Side-chain replacements in a nanobody against an ankyrin repeat domain-containing protein

The surface covered by the nanobody lay across strands, helices and loops of its target, an ankyrin repeat domain-containing protein from Actinomycetota. The strands presented arginines, a tyrosine and aliphatic side chains, while the helical part contributed leucines. Both the structures described here and the verdicts on whether a replacement raised, lowered or preserved binding were computed, not measured.

Target sequence, possibly a single domain of the protein: MSASDQLSLTLGPCFAVAVEDRFSPGLTGRTDRDYLSPPQPRDDALTLAALLLDSGADLDGDGPWQRALAGGRRTVRLVETDD

Starting nanobody (VHH, 126 residues): QVQLVESGGGLVQPGGSLRLSCAASGFTFDPDDIVMMGWFRQAPGQGLEAVAAILVNVGPTYYADSVKGRFTISRDNSKNTLYLQMNSLRAEDTAVYYCAAQENGLTWRPEDYDYWGQGTLVTVSS

Predicted complex (target, then binder):
Amino acid sequence: MSASDQLSLTLGPCFAVAVEDRFSPGLTGRTDRDYLSPPQPRDDALTLAALLLDSGADLDGDGPWQRALAGGRRTVRLVETDD
Amino acid sequence: QVQLVESGGGLVQPGGSLRLSCAASGFTFDPDDIVMMGWFRQAPGQGLEAVAAILVNVGPTYYADSVKGRFTISRDNSKNTLYLQMNSLRAEDTAVYYCAAQENGLTWRPEDYDYWGQGTLVTVSS
């Protein structure tokens, strides 16, 4: 039994955290990356987004937010799951 | 080459405890990489079930409802080792436990994990 298989009380919309990492061409062996988290309650999604941005402040809104990476940039946003 | 090696499995009575270890090697960690590591289990005749996961370098942990409050995932960055502390074990926890890693990903679905250990058997029986 996994967390995703449990029958759950669905209260309000859930959000996935979408992340885009983009790197300077030819600088490293690292390639552009896209990630999408599983859906989760908004507060959990904002907490995850803040951690991925290495932010010391609470985030507000749905983004996009950005941070520098070594050789690139990370863009993070919340994506509301199926309407 | 990324390699994951589990240890710490064995026979234990209900209510007992075990700590599983997963020695990871071959990772070329970039501090900005999103790496999800976790424990999955497969009971005889069953599919893989996600047990617990941790975002390496970032810190959030995730647990299956069936193990919340009983199991704790942790990582020792200095030893590059993932742990699963299993307390209050029950017969239904009997399974082969696998350490797995998803380089540059944020899910805990087994099909999204790139690297897998060979498994360590945990048997909970009187």

Residues were numbered sequentially along each chain, not by an antibody convention. In CDR1 of the starting nanobody, D30, D32 and D33 formed salt bridges with target R30, R67 and R33, respectively, and I34 lay against target Y35, L52 and R74. In CDR2, V58 and P60 rested on target L51. In CDR3, N104 hydrogen-bonded to target R33 and Y35, L106 covered target Y35, L36 and S37, and W108 met target P38. Each mutant was made from, and compared with, the best design up to that point, termed the parent.

1. Once D33L, I34T and G105P were in the sequence, predicted affinity was far lower. In the parent, D33 had paired with target R33, I34 had packed against target Y35, L52 and R74, and G105 in CDR3 had grazed target Y35. The mutant could not be placed reliably on the target. Lost charge, reduced hydrophobic surface and a constrained backbone were all plausible causes, but they could not be separated.

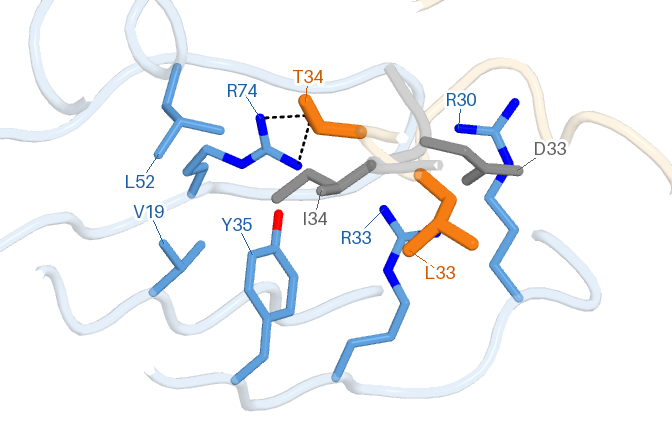
Binder replacements I34T and D33L near target R30, R33, Y35, L52 and R74, with old side chains in gray, new ones in orange and target residues in blue. Here and below, any dashes link polar atoms that lie close in one sampled model; the description keeps to bonds found in a majority of the models.

2. The computed comparison of D32E with the parent was essentially flat for binding. The longer acid retained the contact with target L69 and the backbone hydrogen bond to target R74. It exchanged the salt bridge to target R67 for one to R30 and added a hydrogen bond to the backbone of target A70. The neighbouring arginines apparently offered comparable partners for a carboxylate, and D32 was kept.

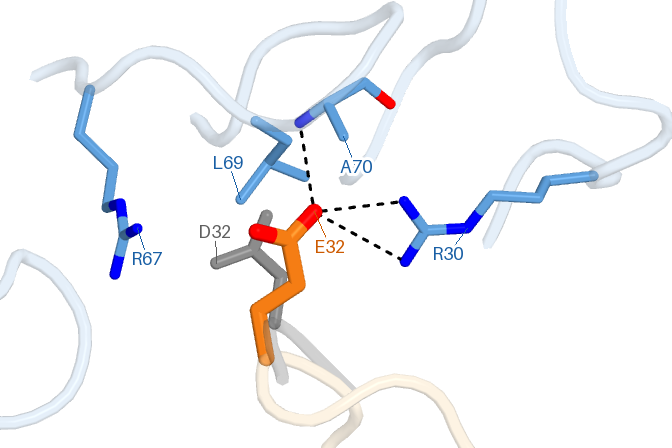
Binder replacement D32E with target R30, R67, L69 and A70.

3. Predicted engagement of the target by the mutant carrying D30E, N104Q and W108L remained about the same. E30 touched target R30 without the former salt bridge, Q104 preserved the hydrogen bonds to target R33 and Y35, and L108 scarcely reached target P38. Binder D32 also switched from target R67 to R30, and binder P60 left target L51. These shifts were either inexpensive or mutually compensating, and none of the replacements was retained.

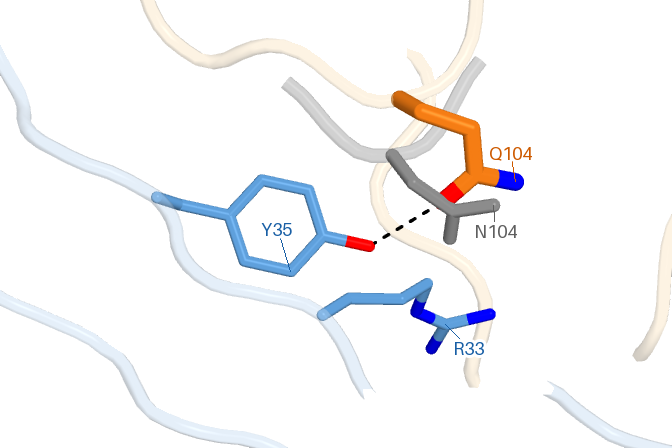
Binder replacement N104Q with target R33 and Y35.

4. Relative to the parent, G105D made the modelled interaction weaker. Glycine had made only marginal contact with target Y35, and no dependable bound arrangement emerged for the aspartate mutant. Because glycine occupies little space and permits unusual backbone angles, a side chain here may have crowded the interface or distorted CDR3.

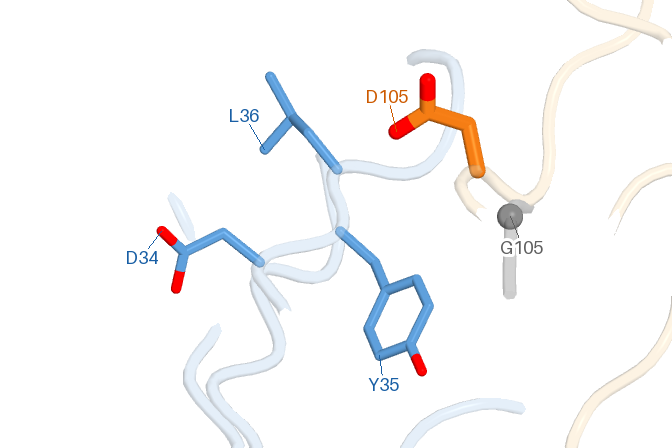
Binder replacement G105D, superimposed on the parent's pose, with target D34, Y35 and L36.

5. In the prediction, I34E seemed to disfavor complex formation strongly compared with the parent. Isoleucine had lain against target Y35, L52 and R74, whereas the position of the mutant on the target was uncertain. A carboxylate was probably costly to bury beside a tyrosine ring and a leucine, even with an arginine nearby.

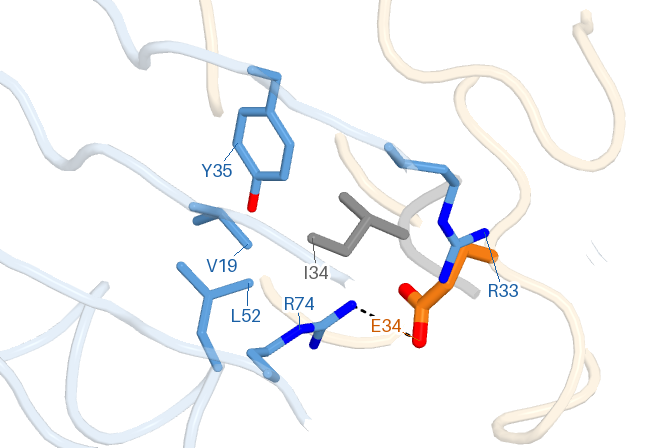
Binder replacement I34E with target V19, R33, Y35, L52 and R74.

6. For N104F with L106M, the model indicated improved binding, and this mutant became the parent. F104 gave up the hydrogen bonds of asparagine and its contact with target Y35 but stayed against target R33, while M106 covered target Y35, L36 and S37 as leucine had. Binder I34 gained contact with target V19, and binder V58 with target L52, although W108 lost target P38. An aromatic ring can lie favorably against arginine, and flexible methionine can adapt to an uneven surface, but neither replacement was tested alone.

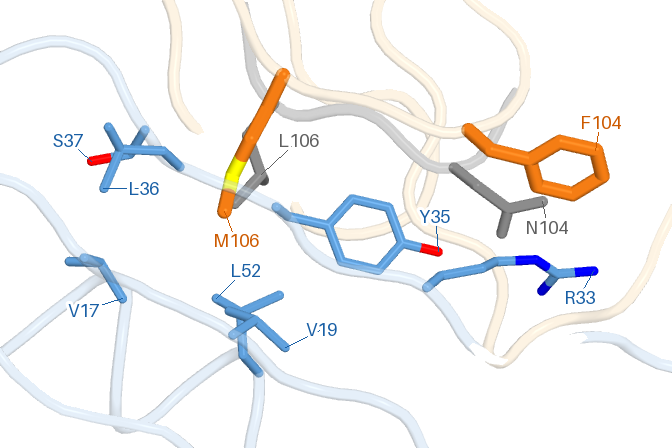
Binder replacements L106M and N104F with target V19, R33, Y35, L36, S37 and L52.

7. With G105I in the sequence, affinity was expected to be much lower than that of the new parent. Glycine had only brushed target Y35, and the mutant yielded no trustworthy binding geometry. Since a hydrophobic side chain had now proved unfavorable as well as an acidic one, the difficulty seemed to concern space or backbone conformation more than polarity.

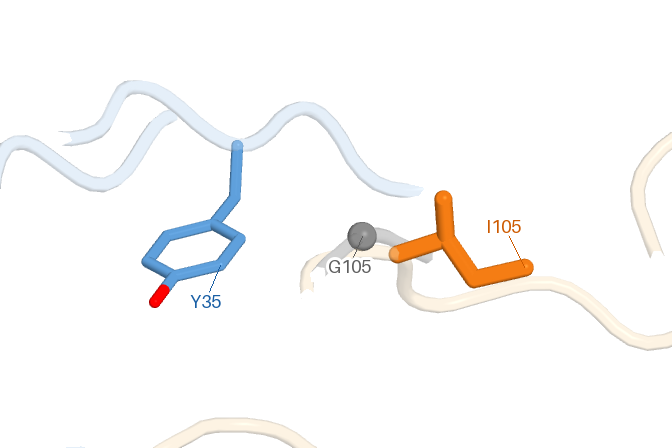
Binder replacement G105I beside target Y35.

8. When F104W was computed against the parent, the outcome was negative for binding. Tryptophan rested on target R33 just as phenylalanine had, so the contacts did not explain the loss. The larger ring system may have fitted less comfortably, and phenylalanine was kept.

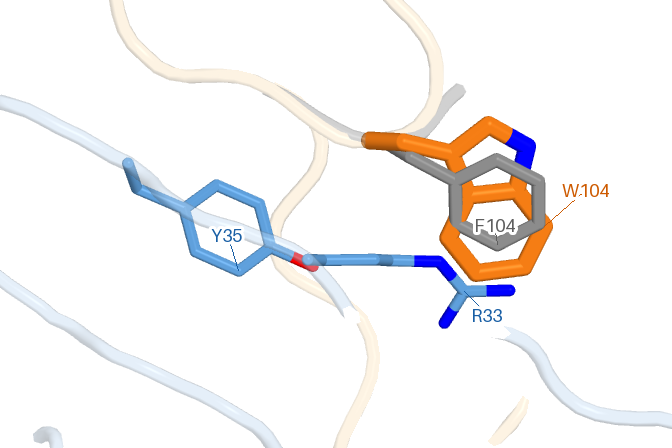
Binder replacement F104W with target R33 and Y35.

9. Modelled engagement of the target by the mutant combining D33E, V58W and M106T waned sharply. In the parent, D33 had bridged to target R30 and R33, V58 had contacted target L51 and L52, and M106 had spanned target Y35, L36 and S37. The new contacts could not be assigned with confidence. A displaced charge, added bulk against the helix or a short polar residue at position 106 could each have contributed.

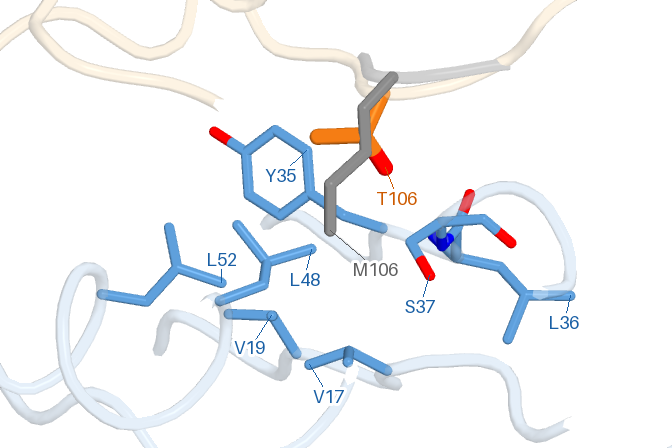
Binder replacement M106T, superimposed on the parent's pose, with target V17, V19, Y35, L36, S37, L48 and L52.

10. Relative to the parent, W108F made the predicted interaction stronger, and it was carried forward. Tryptophan had no persistent target contact in this parent, whereas phenylalanine settled against target P38. Aromatic rings often pack well on proline, although the smaller side chain may also simply have been easier to accommodate in CDR3.

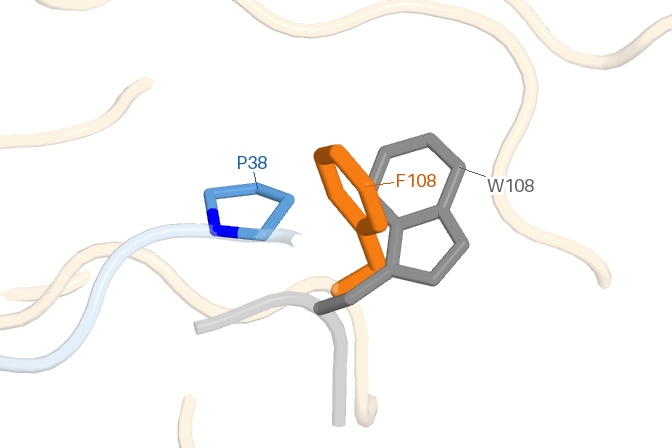
Binder replacement W108F beside target P38.

11. P60V seemed, in the model, to favor complex formation, and it too entered the parent. Proline had rested on target L51, but valine contacted target L48 instead, while binder V58 lost its contact with target L52. A branched aliphatic side chain plausibly suited this leucine-rich helical surface, and removal of the proline ring may also have relaxed CDR2.

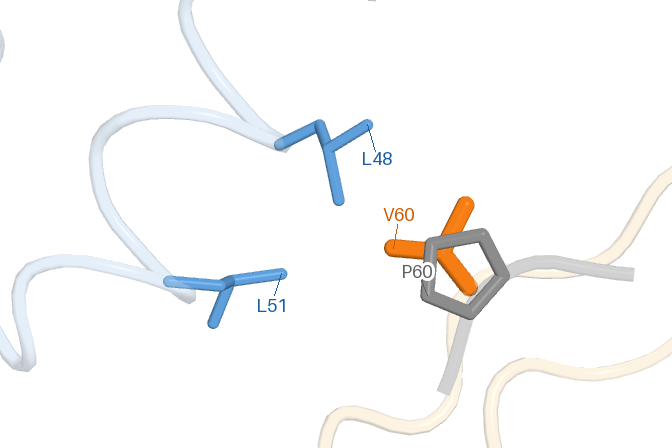
Binder replacement P60V with target L48 and L51.

12. The model output for V58N was severely impaired binding. Valine had packed against target L51, whereas asparagine hardly touched it, and the nanobody adopted a different pose. A polar amide was probably a poor partner for leucine, which suggested that this small hydrophobic contact helped to position the binder.

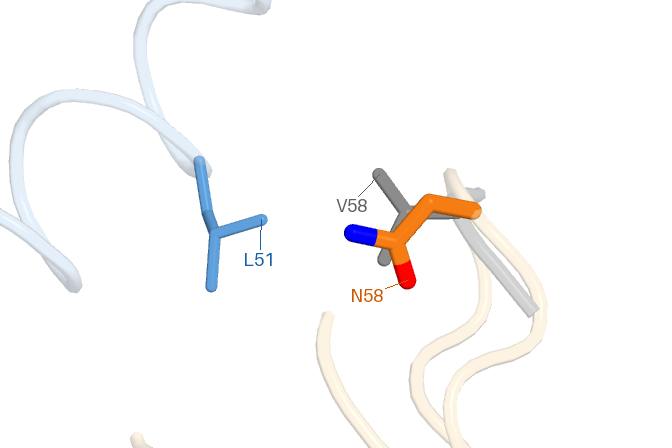
Binder replacement V58N beside target L51, with the parent superimposed on the mutant's pose.

13. Once F29Y was introduced, predicted affinity was essentially unchanged. Neither ring at this CDR1 position made lasting contact with the target. Elsewhere, binder L55 gained packing against target L48, and binder Y62 met and hydrogen-bonded to target Q40. These additions brought no evident net benefit, and the replacement was not adopted from this mutant.

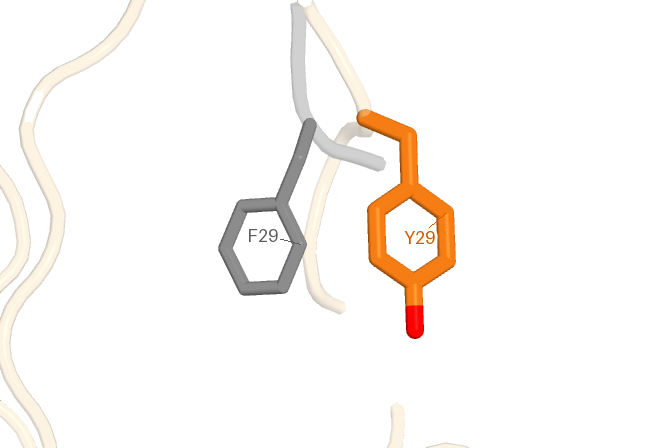
Binder replacement F29Y, with no target residue near enough to be drawn.

14. Computed against the parent, G105W was strongly negative for binding. Tryptophan, like glycine, only skimmed target Y35, and binder L55 gained contact with target L48, so the contacts offered no explanation. Together with the aspartate and isoleucine mutants, the result suggested that CDR3 depended on the small size or conformational freedom of glycine.

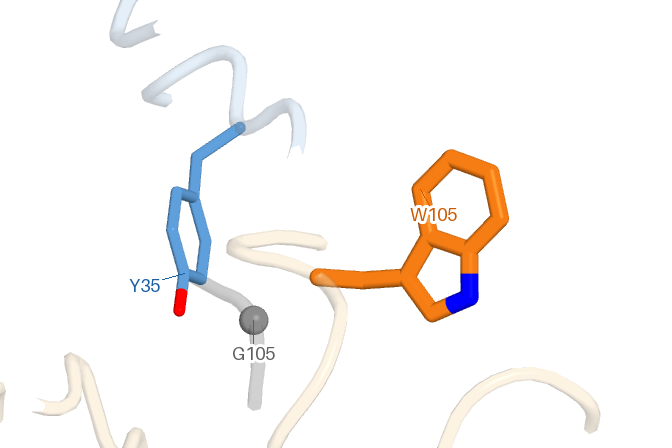
Binder replacement G105W beside target Y35.

15. Engagement of the target by the mutant bearing D32G, D33E and I34Q was predicted to fall steeply. G32 kept the backbone hydrogen bond to target R74 but lost the salt bridge to R67 and the packing on L69. E33 lost the bridge to target R30 and barely reached R33 and Y35. Q34 stayed against target Y35 and L52 and gained a backbone hydrogen bond to Y35, but no longer contacted V19 or R74. The erosion of both ionic and nonpolar contacts in CDR1 probably explained the decline, though no single replacement could be blamed.

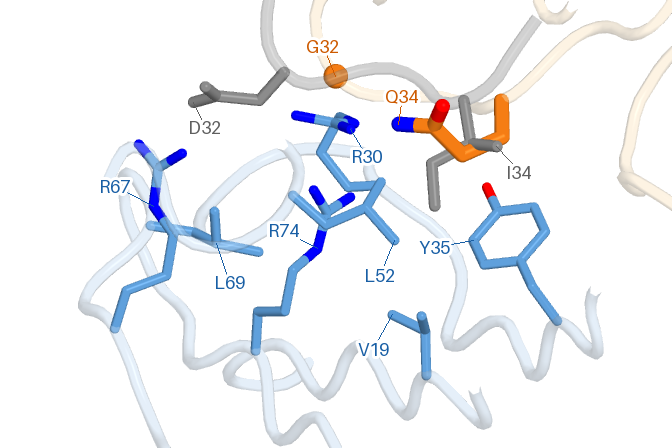
Binder replacements I34Q and D32G with target V19, R30, Y35, L52, R67, L69 and R74.

16. Relative to the parent, F108I made the computed interaction neither clearly stronger nor weaker, and phenylalanine remained. Isoleucine made only glancing contact with target P38, while binder L55, Y62 and M106 gained contacts with target L48, Q40 and V19, respectively. Either these compensated, or the earlier benefit of W108F owed more to removing tryptophan than to reaching the proline.

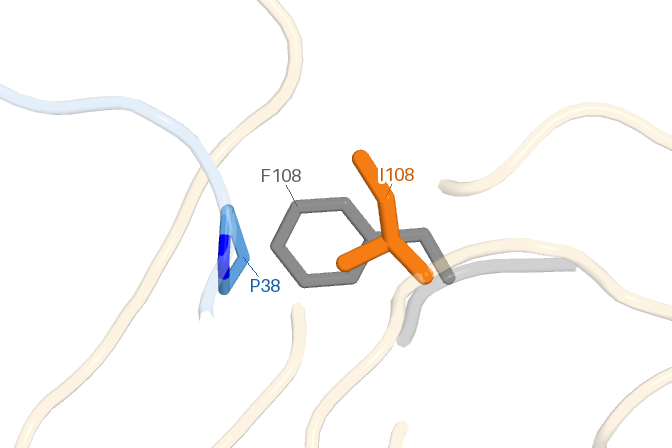
Binder replacement F108I beside target P38.

17. Together, F29Y, L55I and E103L were predicted to favor complex formation, and all three passed into the parent. In CDR2, I55 packed against target L48, which leucine had only grazed. Positions 29 and 103 lacked steady target contacts both before and after. Binder I34 gained a backbone hydrogen bond to target Y35, binder Y62 gained packing and a hydrogen bond with target Q40, and F108 lost target P38. F29Y alone had been neutral, so a closer fit at position 55 or an indirect effect of E103L on CDR3 seemed more likely, but neither was isolated.

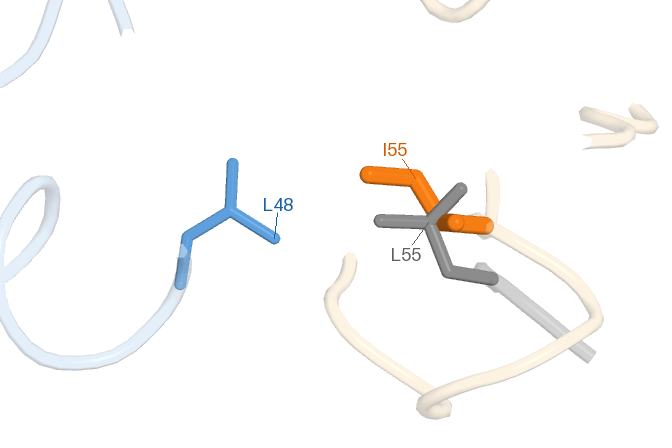
Binder replacement L55I beside target L48.

18. For F104H, the model returned essentially unaltered binding, and the parent was retained. Histidine lay against target R33 as phenylalanine had and added a hydrogen bond to it. Given the loss with tryptophan, ring size appeared to matter more here than hydrophobicity.

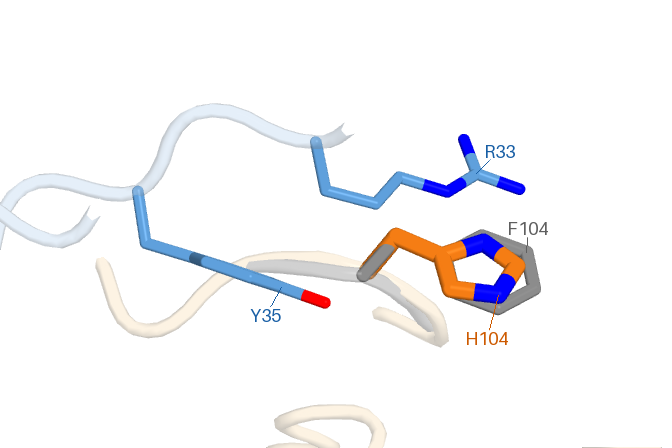
Binder replacement F104H with target R33 and Y35.

The best design overall was mutant 17, which carried F29Y, L55I, P60V, E103L, N104F, L106M and W108F. It was predicted to bind far better than the starting nanobody, and its interface was modelled with confidence.

Final sequence: QVQLVESGGGLVQPGGSLRLSCAASGFTYDPDDIVMMGWFRQAPGQGLEAVAAIIVNVGVTYYADSVKGRFTISRDNSKNTLYLQMNSLRAEDTAVYYCAAQLFGMTFRPEDYDYWGQGTLVTVSS

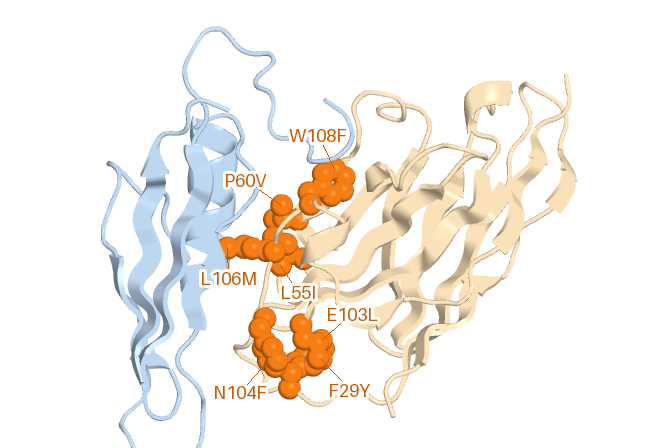
The whole final complex, with the target in pale blue, the binder in pale orange and side chains that differ from the starting design as orange spheres.

In sum, the predictions favored a binder that met the target's arginines with acids and its nonpolar surfaces with moderately sized hydrophobic residues. In CDR1, D30, D32 and D33 paired with target R30, and D32 also with R67; glutamate was tolerated at position 32. Hydrophobic I34 lay against target V19, Y35, L52 and R74. In CDR2, the branched side chains of I55, V58 and V60 covered target L48 and L51, while Y62 reached target P38 and Q40. In CDR3, the favored arrangement was phenylalanine or histidine at 104 against target R33, glycine at 105, and phenylalanine or isoleucine at 108. Methionine at 106 lay along target Y35, L36, S37 and L52, although its own contribution was not isolated. The predictions argued against an acid at binder position 34, a polar amide at 58, tryptophan at 104 or 108, and every replacement tried for glycine at 105.